# Editing a nanobody against a DUF503 family protein

The target is a DUF503 family protein from a Deltaproteobacteria bacterium.

Target sequence: MWVAAGKIILDFYGNQNIKEKRHQMAALLADVHKEFNASAVEVADFDDLERCVIGLALAAGTEQGARSAMKRLLEHIDSNAFARVMVEDTDVFGYD

Starting nanobody, numbered sequentially along its chain: EVQLVESGGGLVQAGGSLRLSCVASGITISTKVLAWYRQPPGNERDWVATIGSKLTSYADSVKGRFTVSRDNAKNTLYLQMNSLEPEDTATYYCWDGNNRIWGQGTLVTVSS

Computed backbone of the complex, before any changes:
């Protein structure tokens, strides 16, 4: 059994207030949960209007499966988030 | 060179409808996350709507009245505005955050 984990930074292109940030975040996180069956949660920079830090996690049956699924998830976020996406860290962990 | 050109603005009565267009050149919009913003007279730009490859989002003030869409063959972004109110009066801009490019804007005036 394998777990892929990631930490990413979103630099939003133009939120004007916290309500806009919350709205865009809620839409993105709900989509990630639904389409990838993955955990996605804001973990830092909650009060920053232009930036957030997201933690990601998903499980797979193989190491390559975990790596491939994380890659597809990051590509999906990049094509749907109204933000510049920067990957800070990713890892894959094996559990016997 | 990346350019965004808005059109379709004008004067409309409250309760009316208007469709704005944003024609892009220098980028392929099918792979980009794009947005509509508006700037009411004397105020800052406010976010209106965002469209990604599969995901759309709207500000609460326009949800249910405005619809964002794209025509990839024409490389054009649209904003359909229904049930217009005087507070929707603003200059409307399309925005490519990846290249940090604004269009020139198109003025929408909603009279009561």
């Amino acid at each position: 059994m394998w777990v892929a984990a990631g930490k990413i930074i979103l630099d939003f292109y133009g939120n004007q207030n916290i309500k806009e940030k919350r709205h865009q975040m809620a839409a993105l996180l709900a989509d990630v949960h639904k389409e990838f069956n993955a955990s996605a949660v804001e973990v830092a920079d909650f009060d920053d209007l232009e930036r957030c830090v997201i933690g990601l996690a998903l499980a797979a049956g193989t190491e390559q499966g975990a790596r491939s699924a994380m890659k597809r998830l990051l590509e999906h976020i990049d094509s749907n988030a109204f933000a510049r996406v920067m990957v800070e860290d990713t890892d894959v962990f094996g559990y016997d | 060179e990346v350019q965004l050109v808005e059109s379709g603005g004008g004067l409309v009565q409250a309760g009316g409808s208007l469709r704005l267009s944003c024609v892009a050149s220098g980028i392929t919009i099918s792979t980009k996350v794009l947005a509509w913003y508006r700037q009411p007279p004397g105020n800052e730009r406010d976010w209106v709507a965002t469209i990604g490859s599969k995901l759309t989002s709207y500000a609460d003030s326009v949800k249910g009245r405005f619809t964002v869409s794209r025509d990839n063959a024409k490389n054009t972004l649209y904003l359909q505005m229904n049930s217009l109110e005087p507070e929707d009066t603003a200059t409307y801009y399309c925005w490519d955050g990846n290249n940090r490019i604004w269009g020139q804007g198109t003025l929408v005036t909603v009279s009561s």

Nothing here has been tested at the bench: all structures and effects on binding are a model's predictions.

## CDR2 and the target's helices

Does Y58I compromise binding? No, predicted binding is intact, though no better, so the starting nanobody remains the working design. Tyr58 in CDR2 hydrogen bonds to the target's His23 through its backbone, and isoleucine does the same. The bond needs no aromatic ring, which probably explains the tolerance. Elsewhere, the nanobody's Asn98 settles against the target's Tyr13.

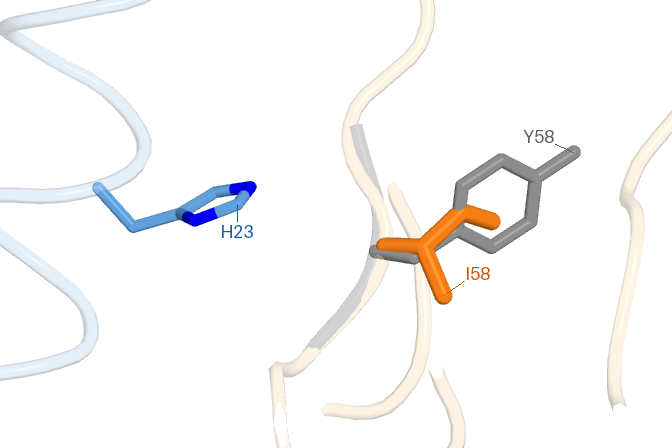
Y58I beside the target's His23, with the old side chain in gray, the new one in orange and target residues in blue. Here and below, any dashes link polar atoms that lie close in one sampled model; some don't hold up in repeat predictions, and the text doesn't count them.

Would ordering L55Y give us a better binder? No, the prediction is a worse one, and we keep leucine. Leu55 nestles against the target's Ala27, Leu28, Asp31 and Asn80, and its backbone hydrogen bonds to Asn80. With tyrosine, the model cannot place the nanobody reliably, so there are no new contacts to trust. A long, rigid ring may simply not fit here.

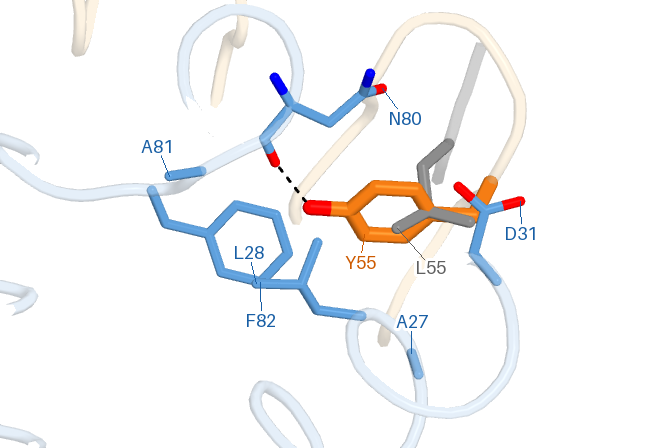
L55Y with the target's Ala27, Leu28, Asp31, Asn80 and Phe82.

Does predicted binding get better or worse with S57A? Better, most likely, and this variant becomes the working design. Ser57 only grazes the target's His23 and Ala27, whereas alanine packs against His23, Gln24 and Phe82. Removing the hydroxyl plausibly lets the residue tuck in without burying a polar group.

The whole nanobody also shifts. Its Val33 leaves the target's Asn80 and Ala81 and meets Tyr13, its Tyr37 reaches Gln16 and Glu20, and its Ala35 lets go of Phe82. Some of the benefit may come from this new seating.

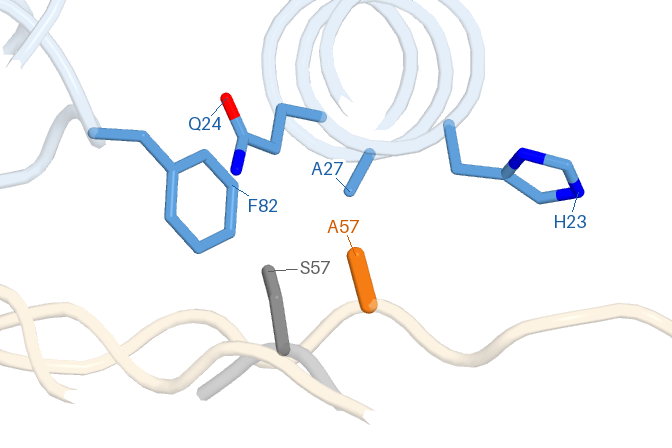
S57A with the target's His23, Gln24, Ala27 and Phe82.

## CDR3 and the Tyr13 loop

Is G97N worth synthesizing? Probably not; predicted binding looks unchanged, and glycine stays. Gly97 in CDR3 lies just within reach of the target's Tyr13 and Gly14. Asparagine packs on both and hydrogen bonds to Glu20 and the Tyr13 backbone, while the nanobody's Trp95 loses touch with Gly14. New hydrogen bonds replace bonds to water, so they can add little overall.

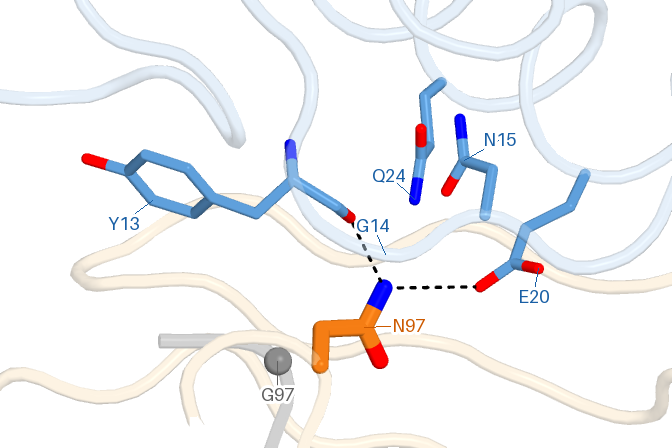
G97N with the target's Tyr13, Gly14 and Glu20.

## Between the helix face and the loops

Does A57W weaken binding? Yes, in the model it does, so Ala57 stays. Tryptophan still touches the target's Gln24 and picks up Ala27, but gives up alanine's packing on His23 and Phe82. The nanobody shifts, moving its Val33 from the target's Tyr13 toward Ser79, Asn80 and Ala81, and its Tyr37 loses the hydrogen bond to Glu20. The indole seems too bulky for the seating that alanine allows.

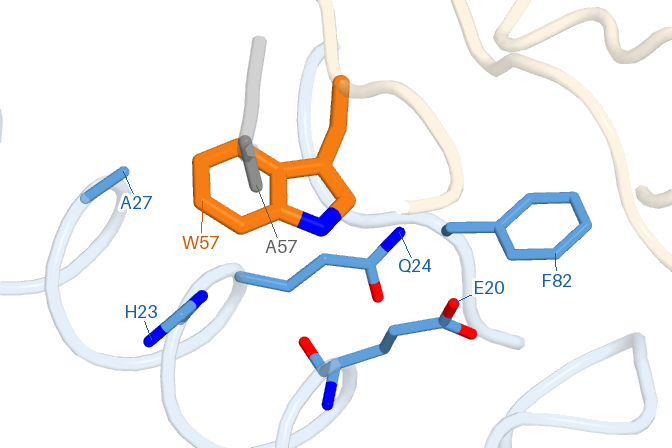
A57W with the target's His23, Gln24, Ala27 and Phe82.

Would the smaller edit A57T make a better binder? No, it is computed to be worse than the working design and is dropped. Threonine trades alanine's contacts with the target's His23, Gln24 and Phe82 for Ala27. The nanobody moves again, and its Ser53 loses a hydrogen bond to the backbone of the target's Ser79. Like the original serine, threonine carries a hydroxyl, which this spot may accommodate poorly.

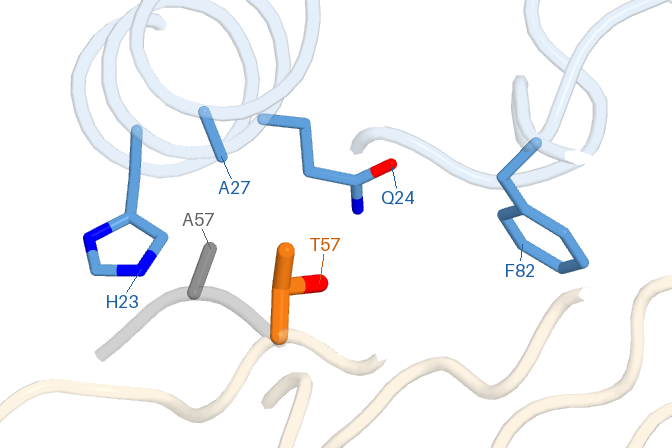
A57T with the target's His23, Gln24, Ala27 and Phe82.

Which way does N98K move predicted binding? Most likely for the worse, so we leave it behind. Asn98 in CDR3 rests on the target's Tyr13, and so does lysine. The differences lie farther off: the nanobody shifts, its Val33 leaves Tyr13, and its Tyr37 pulls away from the target's Gln16 and Glu20. Lysine's length or charge could be responsible, but the local contacts don't say.

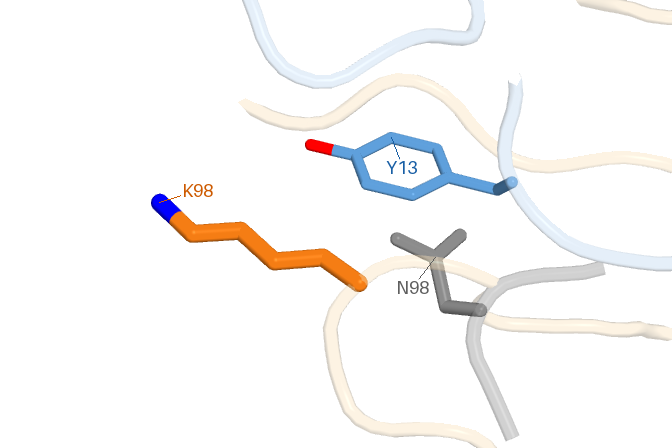
N98K beside the target's Tyr13.

Is A57V worth making? Probably not; the predictions put its binding about level, and we stay with alanine. Valine keeps the target's His23, adds Ala27 and loses Gln24 and Phe82, in a shifted pose that costs the nanobody's Tyr37 its hold on Glu20. Valine has nearly threonine's shape, yet holds its own where threonine falls short. That suggests position 57 prefers a small, nonpolar side chain and can work in more than one seating.

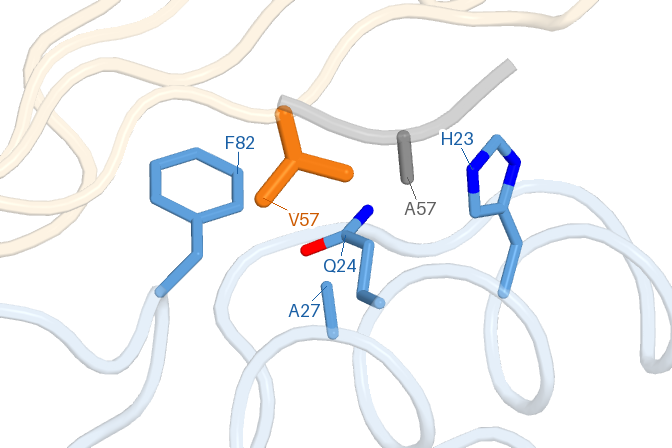
A57V with the target's His23, Gln24, Ala27 and Phe82.

Does T56S compromise binding? No, modelled binding holds steady, and with nothing gained, Thr56 stays. Threonine and serine both just skim the target's Ala27 and Phe82. The methyl group that distinguishes them appears to do little, even though its CDR2 neighbours on both sides are sensitive to change.

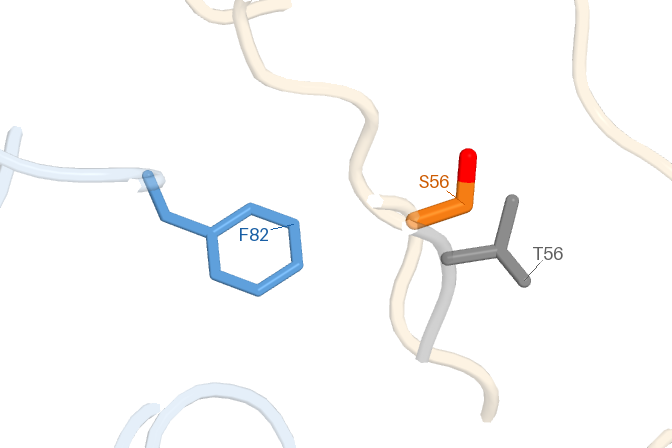
T56S near the target's Phe82.

## Around Asn80 and Phe82

Would G52R give us a better binder than we have now? Yes, it is predicted to, and it joins S57A in the working design. Gly52 in CDR2 makes only glancing contact with the target's Phe82. Arginine lies along Ser79, Asn80 and Phe82 and hydrogen bonds to the backbone of Asp78 and Ala81.

Here a target helix gives way to a loop. Helix ends tend to expose backbone carbonyls, which are good partners for a positively charged guanidinium group. That fit appears to outweigh the lost hydrogen bonds from the nanobody's Ser53 and Trp95 to the target backbone at Ser79 and Gly14, respectively.

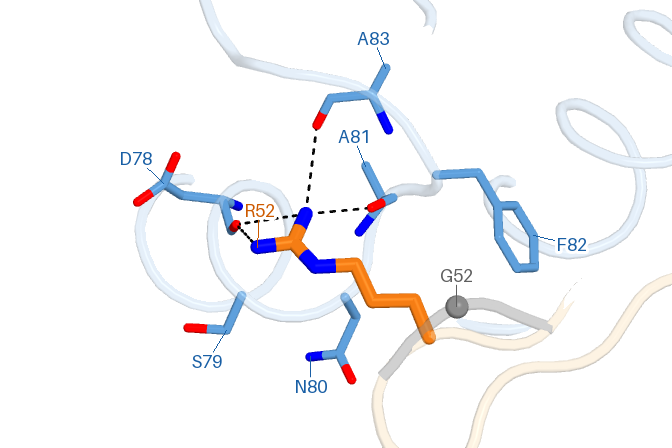
G52R with the target's Asp78, Ser79, Asn80, Ala81 and Phe82.

Is binding expected to rise or fall with another arginine, T50R? Most likely neither, so threonine is retained. Thr50 in CDR2 hydrogen bonds to the target's Gln24 and packs on Phe82. Arginine packs on both, forms a salt bridge with Glu20, and hydrogen bonds to Asn15 and the backbone of Tyr13 and Gly14. The contacts look richer, but losing the Gln24 bond and confining a flexible, charged side chain may cancel the gain.

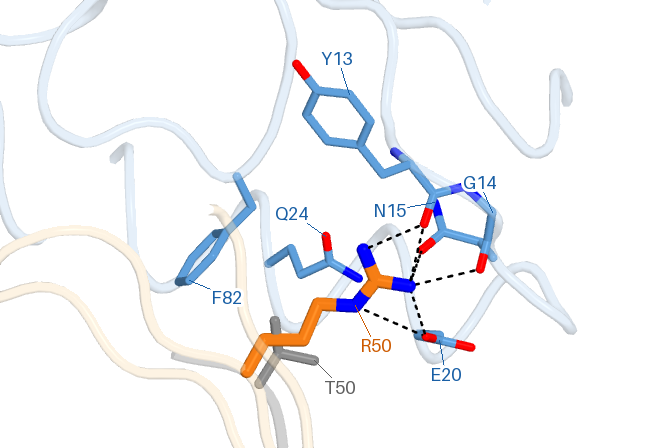
T50R with the target's Tyr13, Gly14, Asn15, Glu20, Gln24 and Phe82.

Is S53G worth synthesizing? Yes, likely so: predicted binding improves, and the edit enters the working design. Ser53 packs on and hydrogen bonds to the target's Asn80, while glycine hardly reaches Ser79 or Asn80. The gains show up next door, where the nanobody's Arg52 now packs on the target's Ala81 and the Lys54 backbone bonds to Asn80. Glycine allows backbone angles that other residues resist, so it may let CDR2 settle more comfortably.

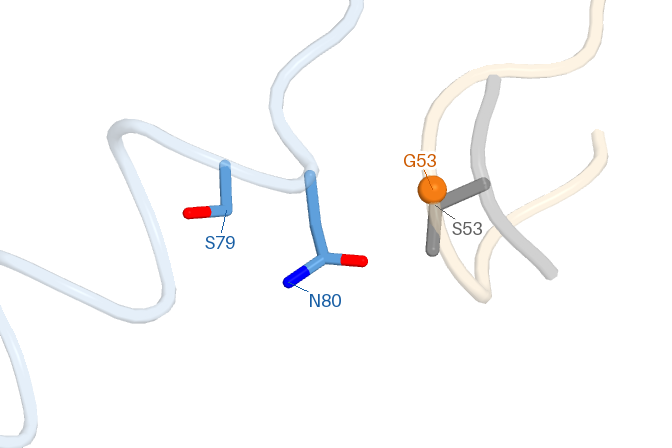
S53G with the target's Ser79 and Asn80.

## Near Gly14 and Phe82

Does R100K harm binding? No, computed binding is about the same, and the working design keeps arginine. Arg100 in CDR3 only brushes the target's Gly14, and lysine makes no lasting contact at all. The edit preserves the positive charge at a peripheral position, so there is probably little to lose.

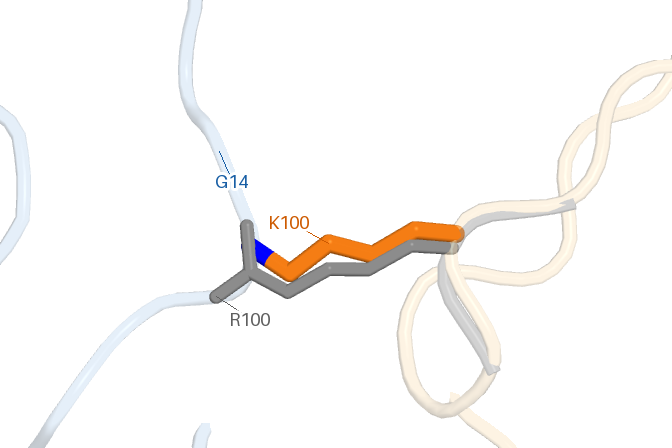
R100K near the target's Gly14.

Would ordering I51T get us a better binder? No, we should expect an equivalent one, so it is set aside. Ile51 in CDR2 has only marginal contact with the target's Phe82, as does threonine. The neighbouring Arg52 swaps a hydrogen bond to the target backbone at Ser79 for one at Ala83, apparently an even trade.

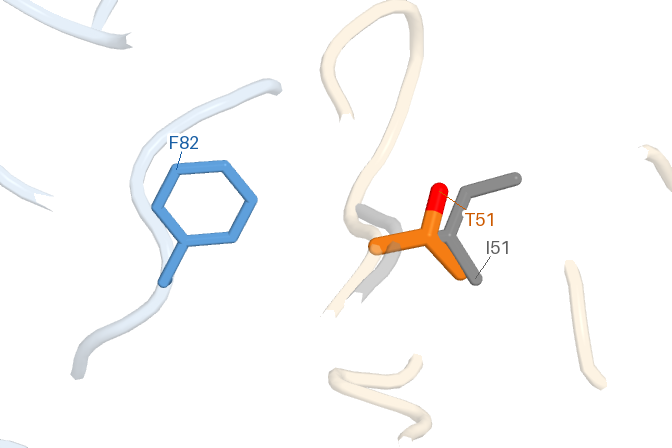
I51T near the target's Phe82.

## The Leu28 and Phe82 patch

How does the nanobody fare with L55F? It is predicted to bind far worse, and Leu55 stays. In the working design, leucine sits among the target's Leu28, Asp31, Asn80 and Phe82. With phenylalanine, no dependable pose emerges. Since this ring lacks tyrosine's hydroxyl, polarity alone is unlikely to explain the earlier L55Y result; size and shape are the better suspects.

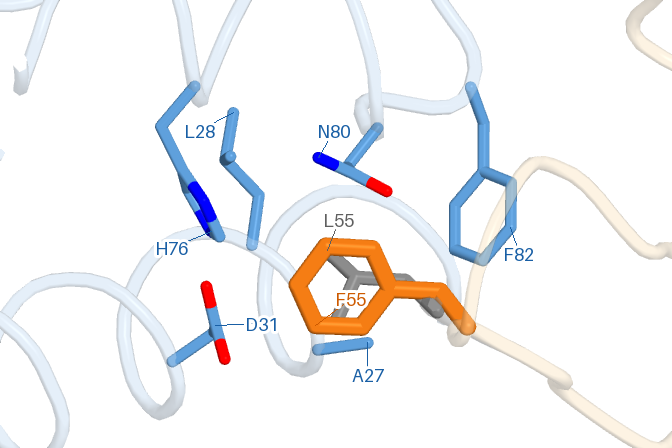
L55F with the target's Leu28, Asp31, Asn80 and Phe82.

Is the L55W variant worth making? No, its computed binding is far worse, and it is discarded. Leucine's fit against the target's Leu28, Asp31, Asn80 and Phe82 again gives way to a complex too uncertain to interpret. Tyrosine, phenylalanine and tryptophan all fare poorly, which suggests a snug site that takes a branched aliphatic side chain but has no room for a flat ring.

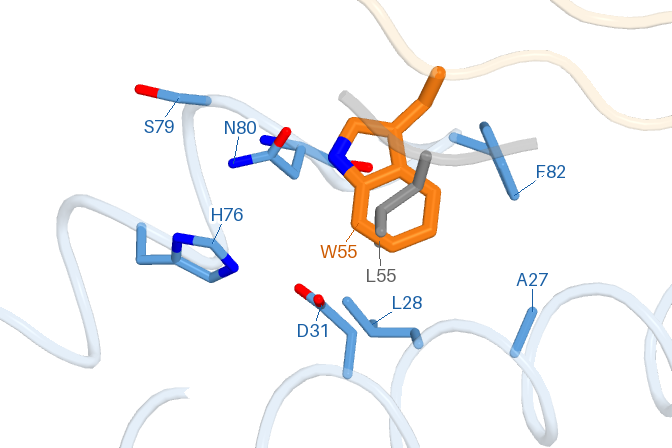
L55W with the target's Leu28, Asp31, Asn80 and Phe82.

## Beside Phe82 and Tyr13

Does I51L compromise binding? No, the model finds it essentially unchanged, and we keep isoleucine. Both isomers remain at the fringe of the target's Phe82. Taken with I51T, this suggests that the interface is fairly indifferent to the side chain at position 51.

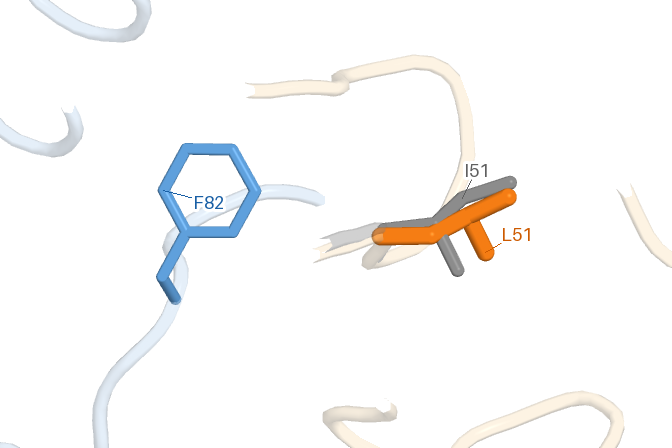
I51L near the target's Phe82.

Would R52G, now that Gly53 is in place, give a better binder? No, a worse one is predicted, so arginine stays. Arg52 hydrogen bonds to the target backbone at Asp78, Ser79 and Ala81 and packs along Ser79 through Phe82; glycine leaves only faint contact. The nanobody's Asn98 also loses its bond to the target's Tyr13, and a new salt bridge from its Arg100 to the target's Glu50 doesn't compensate. This reversal supports the idea that Arg52 contributes in its own right.

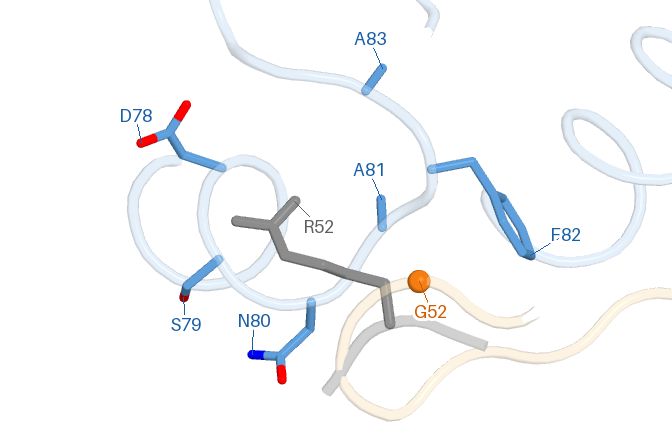
R52G with the target's Asp78, Ser79, Asn80, Ala81 and Phe82.

Does modelled binding improve or decline with N98S? Most likely neither, and Asn98 is retained. Asparagine packs on and hydrogen bonds to the target's Tyr13, which the shorter serine scarcely reaches. Those contacts therefore seem dispensable, and the earlier setback with lysine more likely reflects what lysine brings than what asparagine provides.

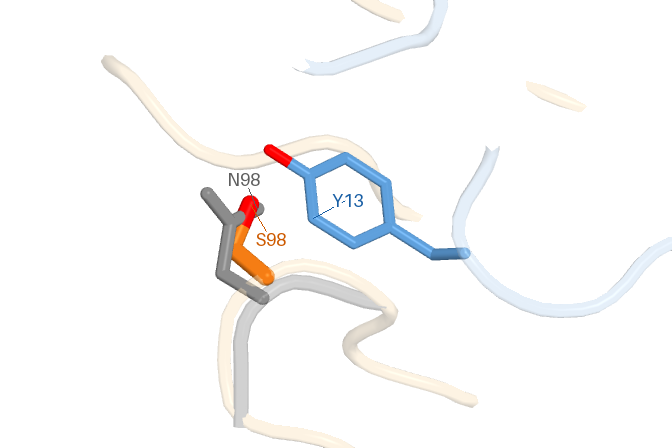
N98S beside the target's Tyr13.

## The whole interface

The best design carries G52R, S53G and S57A, all in CDR2. It is predicted to bind far better than the starting nanobody, although confidence in its modelled interface is only moderate.

Its sequence: EVQLVESGGGLVQAGGSLRLSCVASGITISTKVLAWYRQPPGNERDWVATIRGKLTAYADSVKGRFTVSRDNAKNTLYLQMNSLEPEDTATYYCWDGNNRIWGQGTLVTVSS

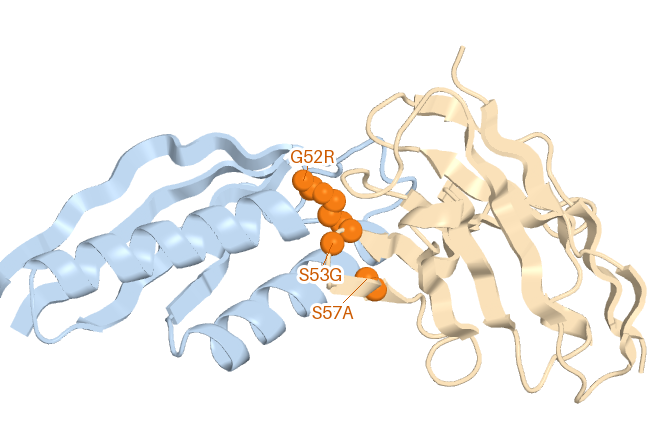
The final complex, with the target in pale blue, the nanobody in pale orange and the side chains that differ from the start as orange spheres.

So what does this target want? The predictions favor a binder that surrounds the target's Phe82, here with Val33, Thr50, Arg52, Leu55 and Ala57. They favor arginine at 52 to meet the target backbone from Asp78 to Ala81, glycine beside it at 53, and leucine at 55 against the target's Leu28 and Asp31. Position 57 does best with a small, nonpolar side chain, alanine or valine.

Around that core, the framework's Tyr37, Trp47 and Asp60 engage the target's Gln16, Glu20 and His23 between them, and Trp95 in CDR3 rests on Tyr13. These nanobody residues are never edited, so their importance is inferred from contacts alone.

The predictions argue against aromatic rings at 55, a hydroxyl or a bulky ring at 57, glycine at 52 and lysine at 98. The edits tried at 51, 56, 58 and 100 make little difference, as do extra polar contacts from 50 and 97. Above all, the predictions favor a close-fitting CDR2 where the target's helices meet Phe82.